# Reading side-chain swaps in a minibinder for a DUF424 protein

The surface this binder covers is built mostly from beta strands, with loops and a few helical residues around them. It mixes aliphatic and aromatic side chains with polar groups, charges and accessible backbone. It belongs to the target, a DUF424 domain-containing protein from the DPANN group.

Target sequence: MIAKEHITTNNRLILTVCDKGIIGKKFETTDLKLDLSSDFYKGKEKTEKEIVKLFEQAYMINLVGQRSVELGLKSKIISKKDIIKIKDIPYVQAISSDS

Starting binder, 94 residues: SKEIEKLLDELLESDDLAEQARLVKKILKKLEKKFGKNKALSKMLKEIQSLGPGAVEVLEMMAADPEKAKEFGEVAQNFIVKFVEMVREILRSS

Predicted structure:
């Protein structure tokens, strides 16, 4: 899985996790666009253990792909209700609930 | 709620980042004013009061920095769609 860490102006972590097998692909519906060739997804390969630690630090989490979304569900940071499908690709955007 | 629905339509139709951030702020203020004391909506309001300021932070960062606008553009639009859906759920539940 490819993980990208973004730090906002308020020192908050925005974490993006994308399945390696779909990096560089583009998907589009009427309302939503998913361009995985974008710099937003150009991160580094990380283990599931490393990503789970980052989930604990993240203010915002974006998960793209079956493996990435399953890790989020297993870690209980998202629920099935939050999952959107863009051309059969699962996609989730979540905010930390610890506040 | 017709007032908030109009603002949601304006938000979805806007292509100006600063306007989008302003509309999100306005919607959050109106939601708090109308529903802030409603215990039945308390959980939904907490979720949207977390998501809304997050969206504003991203939109304002993008408005100030063209490189960030390029990098986050698609993600910010998806964020706006999610925010709108959550607000509409609150309105349906009230």
């Amino acid at each position: 899985m490819i993980a990208k860490e973004h730090i906002t102006t308020n020192n908050r972590l925005i974490l993006t996790v994308c399945d390696k097998g779909i990096i560089g692909k583009k998907f589009e519906t009427t309302d939503l666009k998913l361009d995985l060739s974008s710099d937003f997804y150009k991160g580094k390969e990380k283990t599931e253990k490393e990503i789970v630690k980052l989930f604990e630090q993240a203010y915002m989490i974006n998960l793209v792909g079956q493996r990435s979304v399953e890790l989020g569900l297993k870690s209980k940071i998202i629920s099935k209700k939050d999952i959107i499908k863009i051309k059969d690709i699962p996609y989730v955007q979540a905010i930390s609930s610890d506040s | 709620s017709k007032e908030i629905e109009k603002l949601l339509d304006e938000l979805l139709e806007s292509d100006d980042l600063a306007e989008q951030a302003r509309l999100v702020k306005k919607i959050l203020k109106k939601l708090e004013k109308k529903f802030g004391k409603n215990k039945a909506l308390s959980k939904m309001l907490k979720e949207i009061q977390s998501l809304g300021p997050g969206a504003v932070e991203v939109l304002e960062m993008m408005a100030a920095d063209p490189e960030k606008a390029k990098e986050f553009g698609e993600v910010a639009q998806n964020f706006i769609v999610k925010f709108v859906e959550m607000v509409r759920e609150i309105l349906r539940s009230s």

All structures and binding outcomes here are computed rather than measured. Each mutant is made from the baseline, the best design up to that point, and compared with it.

## 1. V75H

Q: Binder V75 sits in helix 4. Its contacts are unknown, because the starting design cannot be placed reliably on the target. Would V75H bind better or worse than the baseline?

A: Neither; predicted binding is about the same. The mutant's placement is also uncertain, so there are no contacts to interpret. The starting design remains the baseline.

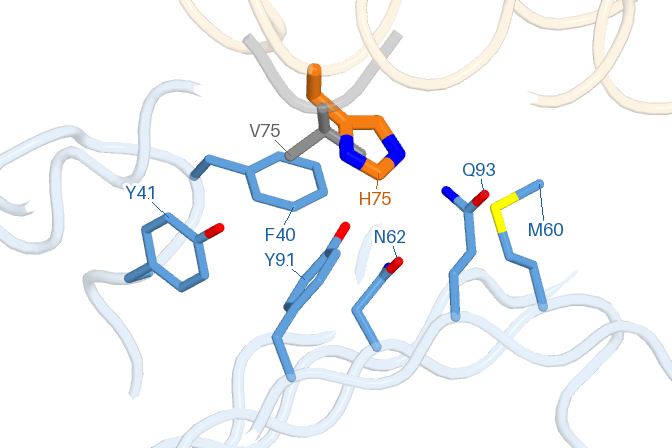
V75H with target F40, Y41, M60, N62, Y91 and Q93, showing the old side chain in gray, the new in orange and target residues in blue. Each close-up shows one of several predicted models, with close polar atoms joined by dashes; the text follows the consensus of the predictions, so the two can differ.

## 2. E57A + E71R + V75E

Q: These swaps remove a charge from binder helix 3, and reverse one and add another in helix 4, all at positions whose contacts are unresolved. With E57A + E71R + V75E, would the complex be more or less stable?

A: Less stable, by prediction. Neither design has a dependable pose to explain why, and no single swap can be blamed. All three are dropped.

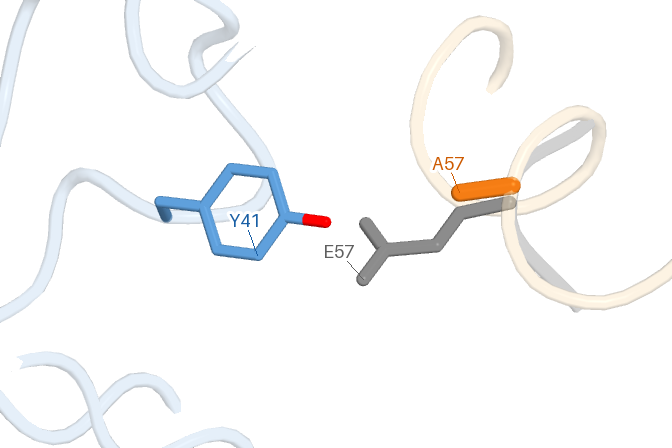
E57A with target Y41, the old binder laid onto the new pose.

## 3. E85R

Q: Binder E85 lies late in helix 4, with no established partner. Explain what reversing its charge with E85R does to binding.

A: It enhances predicted binding. The binder now takes a definite pose, in which R85 forms a salt bridge with target D31. A glutamate would probably be repelled by this acidic loop residue, whereas arginine complements it. E85R enters the baseline.

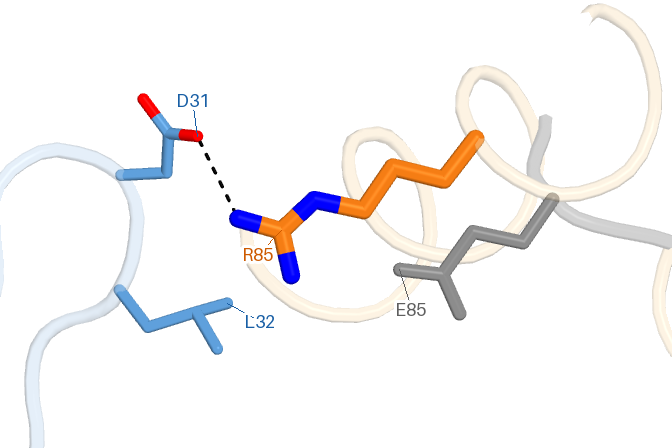
E85R with target D31 and L32.

## 4. E47R + F72M + F79N

Q: Binder E47, in helix 3, makes a salt bridge with target K81. In helix 4, F72 rests against target H6, I14 and F40, and F79 against target M60, Q93 and I95. Tell me whether E47R + F72M + F79N affects binding.

A: It seems to: predicted binding weakens greatly, and the pose becomes uncertain. Facing a lysine with arginine and removing two packed rings could each be costly, but their effects cannot be separated here. The baseline stands.

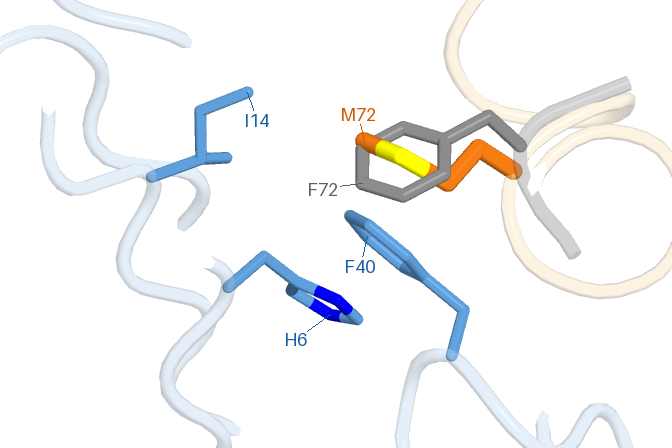
F72M with target H6, I14 and F40.

## 5. G54S

Q: Binder G54, in helix 3, only grazes target Y59, M60 and I95. Claim: G54S makes a better binder than the baseline. Agree or disagree?

A: Disagree; it is predicted to bind worse. S54 hydrogen-bonds to target Y59 and touches target I95. Binder E57 trades its packing against target T8 for contact and a hydrogen bond with Y59, binder V58 leaves target M60, and binder E71 meets target H6. The rearrangement may cost more than the new bonds return. Glycine stays.

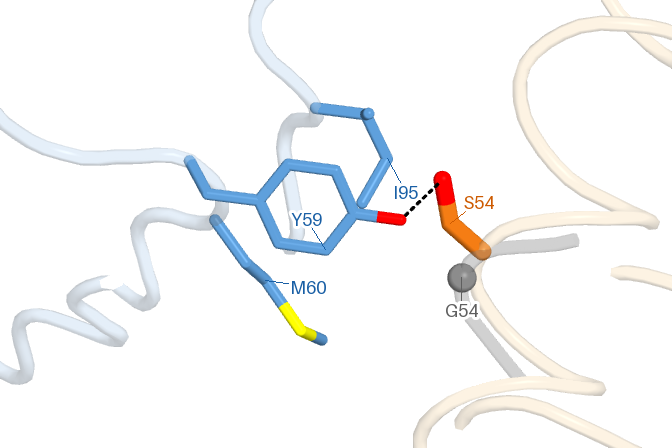
G54S with target Y59, M60 and I95.

## 6. V75F

Q: In the baseline, binder V75 touches target F40, and its backbone hydrogen-bonds to target Q93. Assuming the V75F mutant were built, would it beat the baseline?

A: Most likely, yes, and by a large predicted margin. F75 keeps both interactions and also reaches target I14, M60 and N62. The ring appears to fill a largely nonpolar hollow that valine cannot span. Elsewhere, binder E71 leaves target F40, and binder E74 no longer crowds the like charge of target D35. V75F is carried forward.

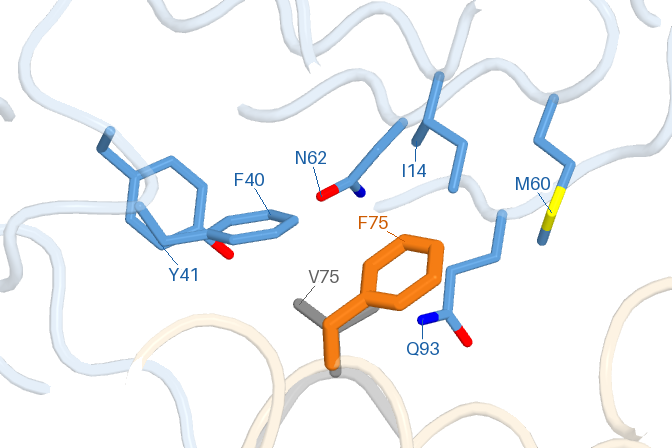
V75F with target I14, F40, Y41, M60, N62 and Q93.

## 7. N78S

Q: Binder N78, in helix 4, lies against target L32 and hydrogen-bonds to target Y91 and the backbone of target K33. Would N78S bind better or worse than the baseline?

A: Far worse, in the prediction. S78 bonds to target Y91 and Q93 but loses L32 and K33. The backbones of binder F75 and F79 lose their bonds to target Q93, and binder V81 loses target L32. Serine seems too short to bridge this gap, and may divert Q93 from its former partners. Asparagine stays.

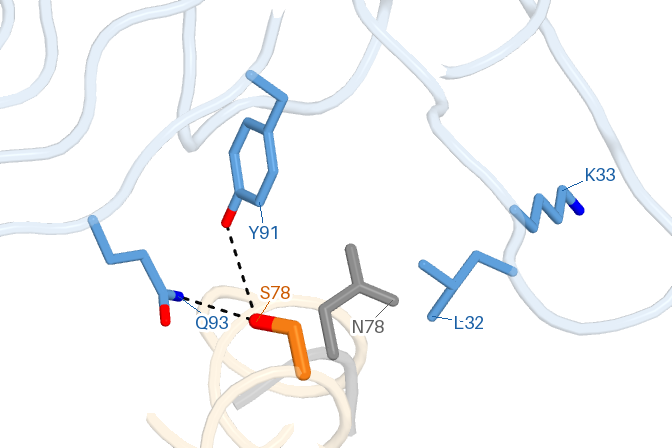
N78S with target L32, K33, Y91 and Q93.

## 8. F79M

Q: Binder F79 now contacts target M60 and Q93, with a hydrogen bond from its backbone to the latter. If F79M went in, would the complex be more or less stable?

A: About equally stable, as modelled. M79 keeps the same interactions, suggesting that a flexible nonpolar chain can stand in for this ring. Binder K68 gains a bond to the backbone of target I7, while binder E57 and V58 lose packing with target T8 and M60, respectively. The baseline is unchanged.

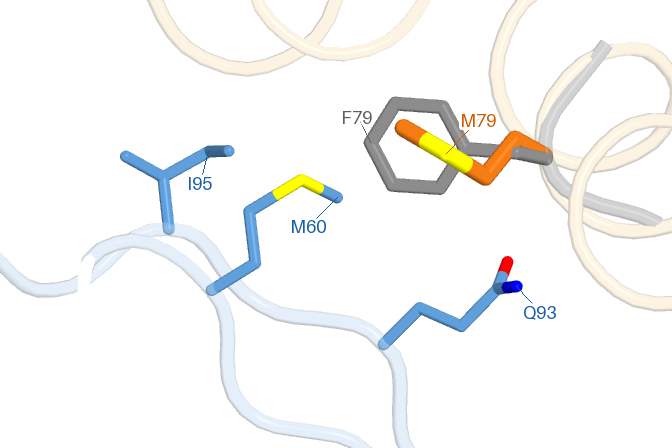
F79M with target M60, Q93 and I95.

## 9. L51F

Q: Binder L51, in helix 3, makes only glancing contact with target I95. Explain what L51F does to binding.

A: It leaves predicted binding essentially unchanged. F51 leans on target Q93, and binder K68 and K82 gain hydrogen bonds to the backbones of target I7 and D82, respectively. The contacts do not explain why these additions bring no clear benefit. The baseline holds.

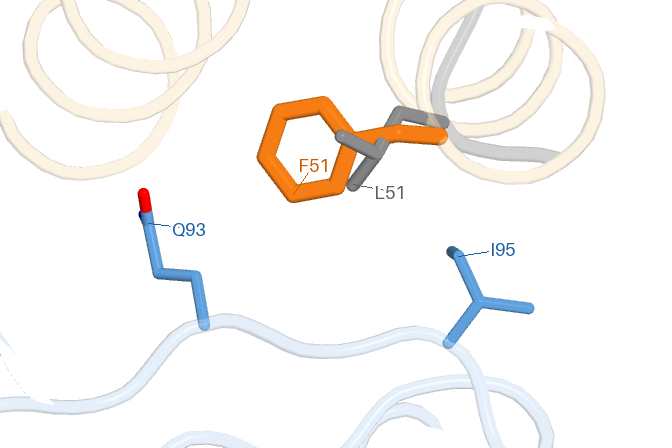
L51F with target Q93 and I95.

## 10. F72I + E74R + F75L

Q: Binder F72 and F75 together cover target H6, I14, F40, M60, N62 and Q93. Binder E74, on the same helix, runs along target K33, L34 and D35 and bonds to the D35 backbone. Tell me whether F72I + E74R + F75L affects binding.

A: It seems to: computed binding weakens sharply, and no trustworthy pose remains. Smaller aliphatic chains may underfill the space left by the rings, and arginine may disturb the backbone bond, but no swap is tested alone here. None is kept.

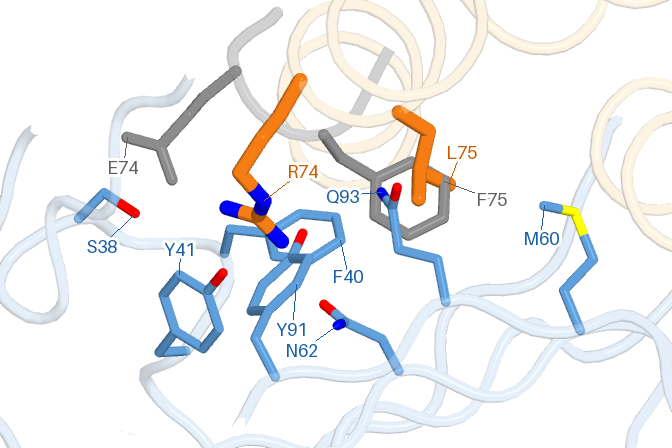
F75L and E74R laid onto the earlier design's pose, with target S38, F40, Y41, M60, N62, Y91 and Q93.

## 11. E47Y + F75I + N78Y

Q: Binder E47 pairs with target K81 but also sits near the like charge of target D82. Binder F75 fills the hollow beside target F40, and binder N78 links target L32, K33 and Y91. Claim: E47Y + F75I + N78Y improves on the baseline. Agree or disagree?

A: Disagree; it is expected to bind far worse. The mutant cannot be positioned with confidence, so its contacts are unknown. It puts a salt bridge, ring packing and a set of hydrogen bonds at risk together, and any of them could matter. The swaps are discarded.

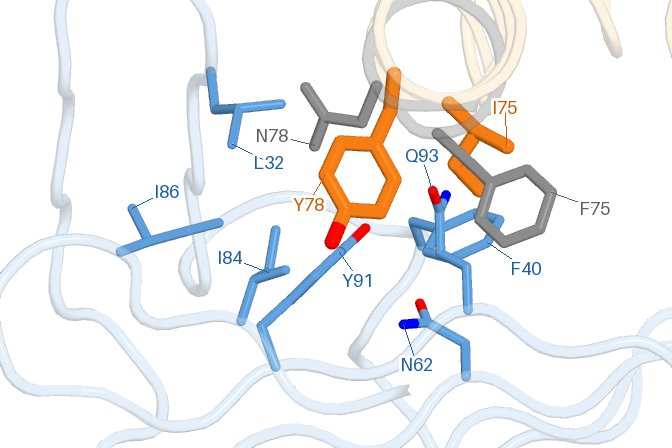
F75I and N78Y laid onto the earlier design's pose, with target L32, F40, N62, I84, I86, Y91 and Q93.

## 12. F72L

Q: The ring of binder F72 sits against target H6, I14 and F40. If a mutant with F72L alone were built, would it beat the baseline?

A: Probably not; it is predicted to fall far short. L72 still touches target H6 and F40 but misses I14, and a new contact between binder E71 and target H6 does not compensate. The site appears to need phenylalanine's reach and flat shape as well as its hydrophobicity. F72 stays.

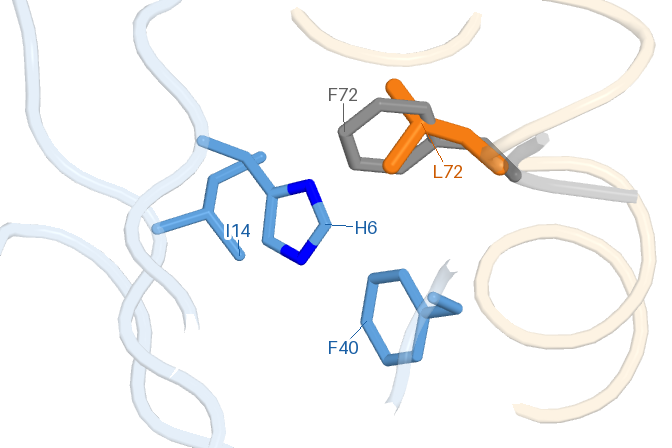
F72L with target H6, I14 and F40.

## 13. L51F + F79M + K82I

Q: Binder L51 brushes target I95, binder F79 contacts target M60 and Q93, and binder K82, in helix 4, bonds to the backbone of target Q93. Would L51F + F79M + K82I bind better or worse than the baseline?

A: Better, the prediction says. F51 meets target Q93 and I95, M79 meets target M60 and Q93, and I82 meets target I84 and Q93. Binder K68 also bonds to the backbone of target I7. In exchange, positions 79 and 82 give up their hydrogen bonds to Q93, binder V58 and F75 leave target M60, and binder E57 loses packing with target T8.

The three side chains plausibly form a better-fitting nonpolar patch over the target's strands. L51F and F79M are each about neutral alone, but K82I is not tested by itself, so the gain could come from it or from the combination. All three join the baseline.

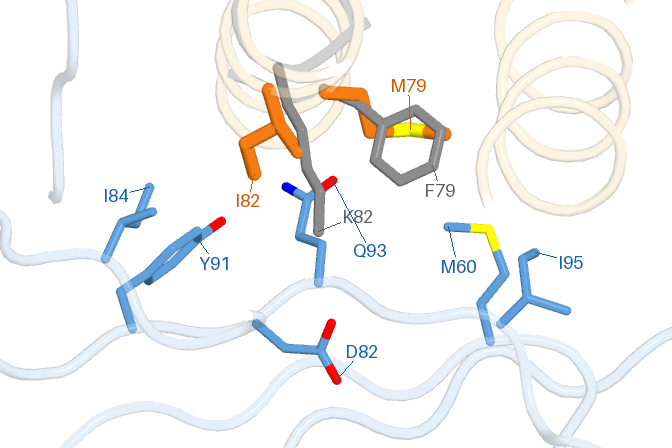
F79M and K82I with target M60, D82, I84, Y91, Q93 and I95.

## 14. K68R

Q: Binder K68, early in helix 4, hydrogen-bonds to the backbone of target I7. With K68R, would the complex be more or less stable?

A: About equally stable, by computation. R68 makes the same bond, and binder E57 regains packing with target T8. Either long, basic side chain seems able to serve as the donor. The baseline keeps lysine.

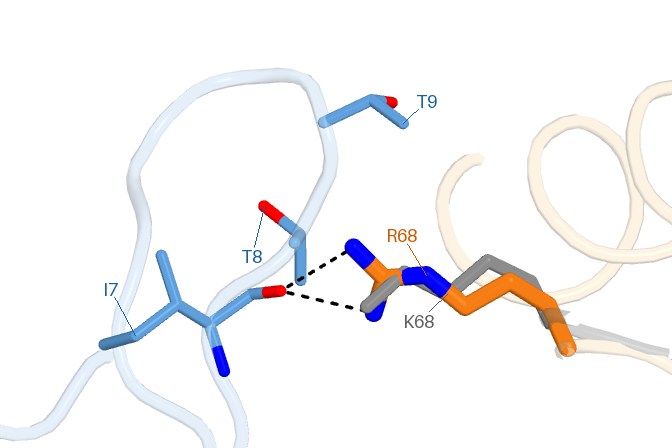
K68R with target I7, T8 and T9.

## 15. N78M

Q: Binder N78 still touches target L32 and bonds to target Y91 and the K33 backbone. Explain what N78M does to binding.

A: It impairs modelled binding. M78 nestles against target L32, Y91 and Q93 but makes neither hydrogen bond. Binder F51 gains target M60, yet binder E74 loses target K33, and target D31 loses both its contact with binder V81 and its salt bridge with binder R85. As with serine, the likely problem is losing an amide that reaches both polar partners. The swap is dropped.

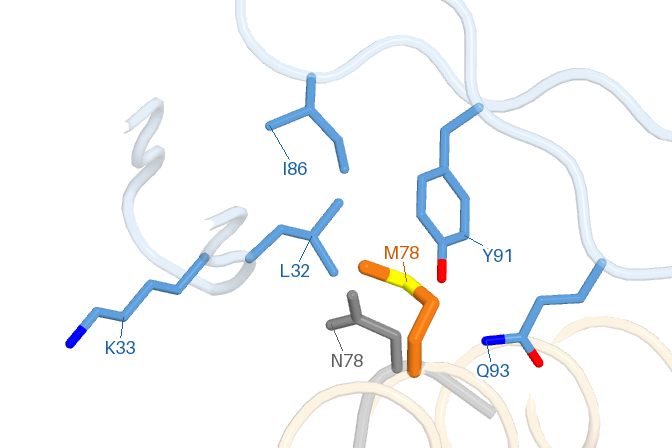
N78M with target L32, K33, I86, Y91 and Q93.

## 16. G54A

Q: Binder G54 remains just within reach of target Y59, M60 and I95. Tell me whether G54A affects binding.

A: It doesn't appear to; predicted binding is about level. The new methyl group touches target Y59, and binder F51 and F75 both pick up target M60. There seems to be room for alanine, though the larger, polar serine fares worse in an earlier baseline. Glycine is retained.

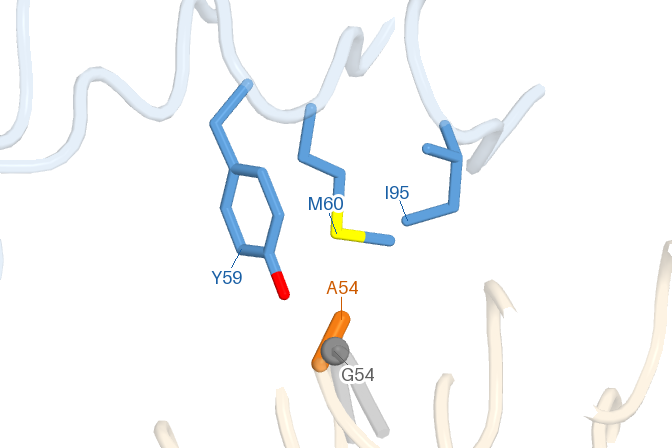
G54A with target Y59, M60 and I95.

## The resulting design

The best design in the series is mutant 13, which differs from the start by L51F + V75F + F79M + K82I + E85R. It is predicted to bind far better than the start, and its interface is modelled with confidence.

Final sequence: SKEIEKLLDELLESDDLAEQARLVKKILKKLEKKFGKNKALSKMLKEIQSFGPGAVEVLEMMAADPEKAKEFGEFAQNMIVIFVRMVREILRSS

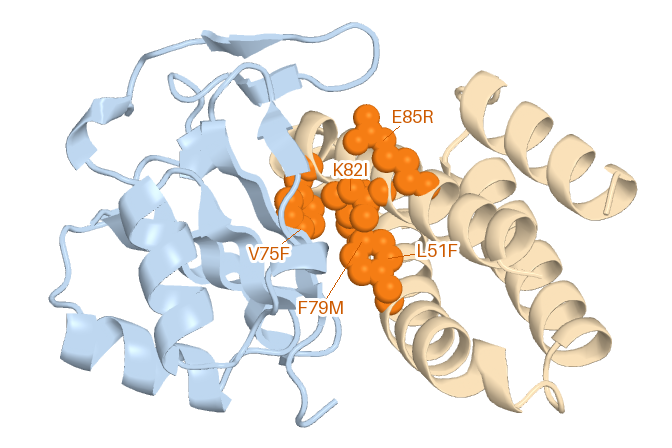
The whole final complex, with the target pale blue, the binder pale orange and the side chains that differ from the start as orange spheres.

## What this target wants from a binder

The predictions favor an interface carried mainly by binder helix 4, with phenylalanines at 72 and 75 covering target I14 and F40. Beside them they favor asparagine at binder 78, whose amide joins target Y91 to the K33 backbone. Nonpolar side chains at binder 51, 79 and 82 work as a group over target M60, I84, Q93 and I95, and position 79 does not need a ring.

Around this core, the models favor a positive charge at binder 85, opposite target D31. The final design also pairs binder E47 with target K81 and binder E57 with target R12, and bonds binder E74 to the backbone of target D35, although no single swap tests these. Binder 68 accepts lysine or arginine, and 54 accepts glycine or alanine.

The predictions argue against smaller aliphatic side chains at binder 72 and 75, an acid at 85, serine at 54, and giving up the amide at 78. An added hydrogen bond or extra packing can still lower predicted binding when neighboring interactions are lost along the way.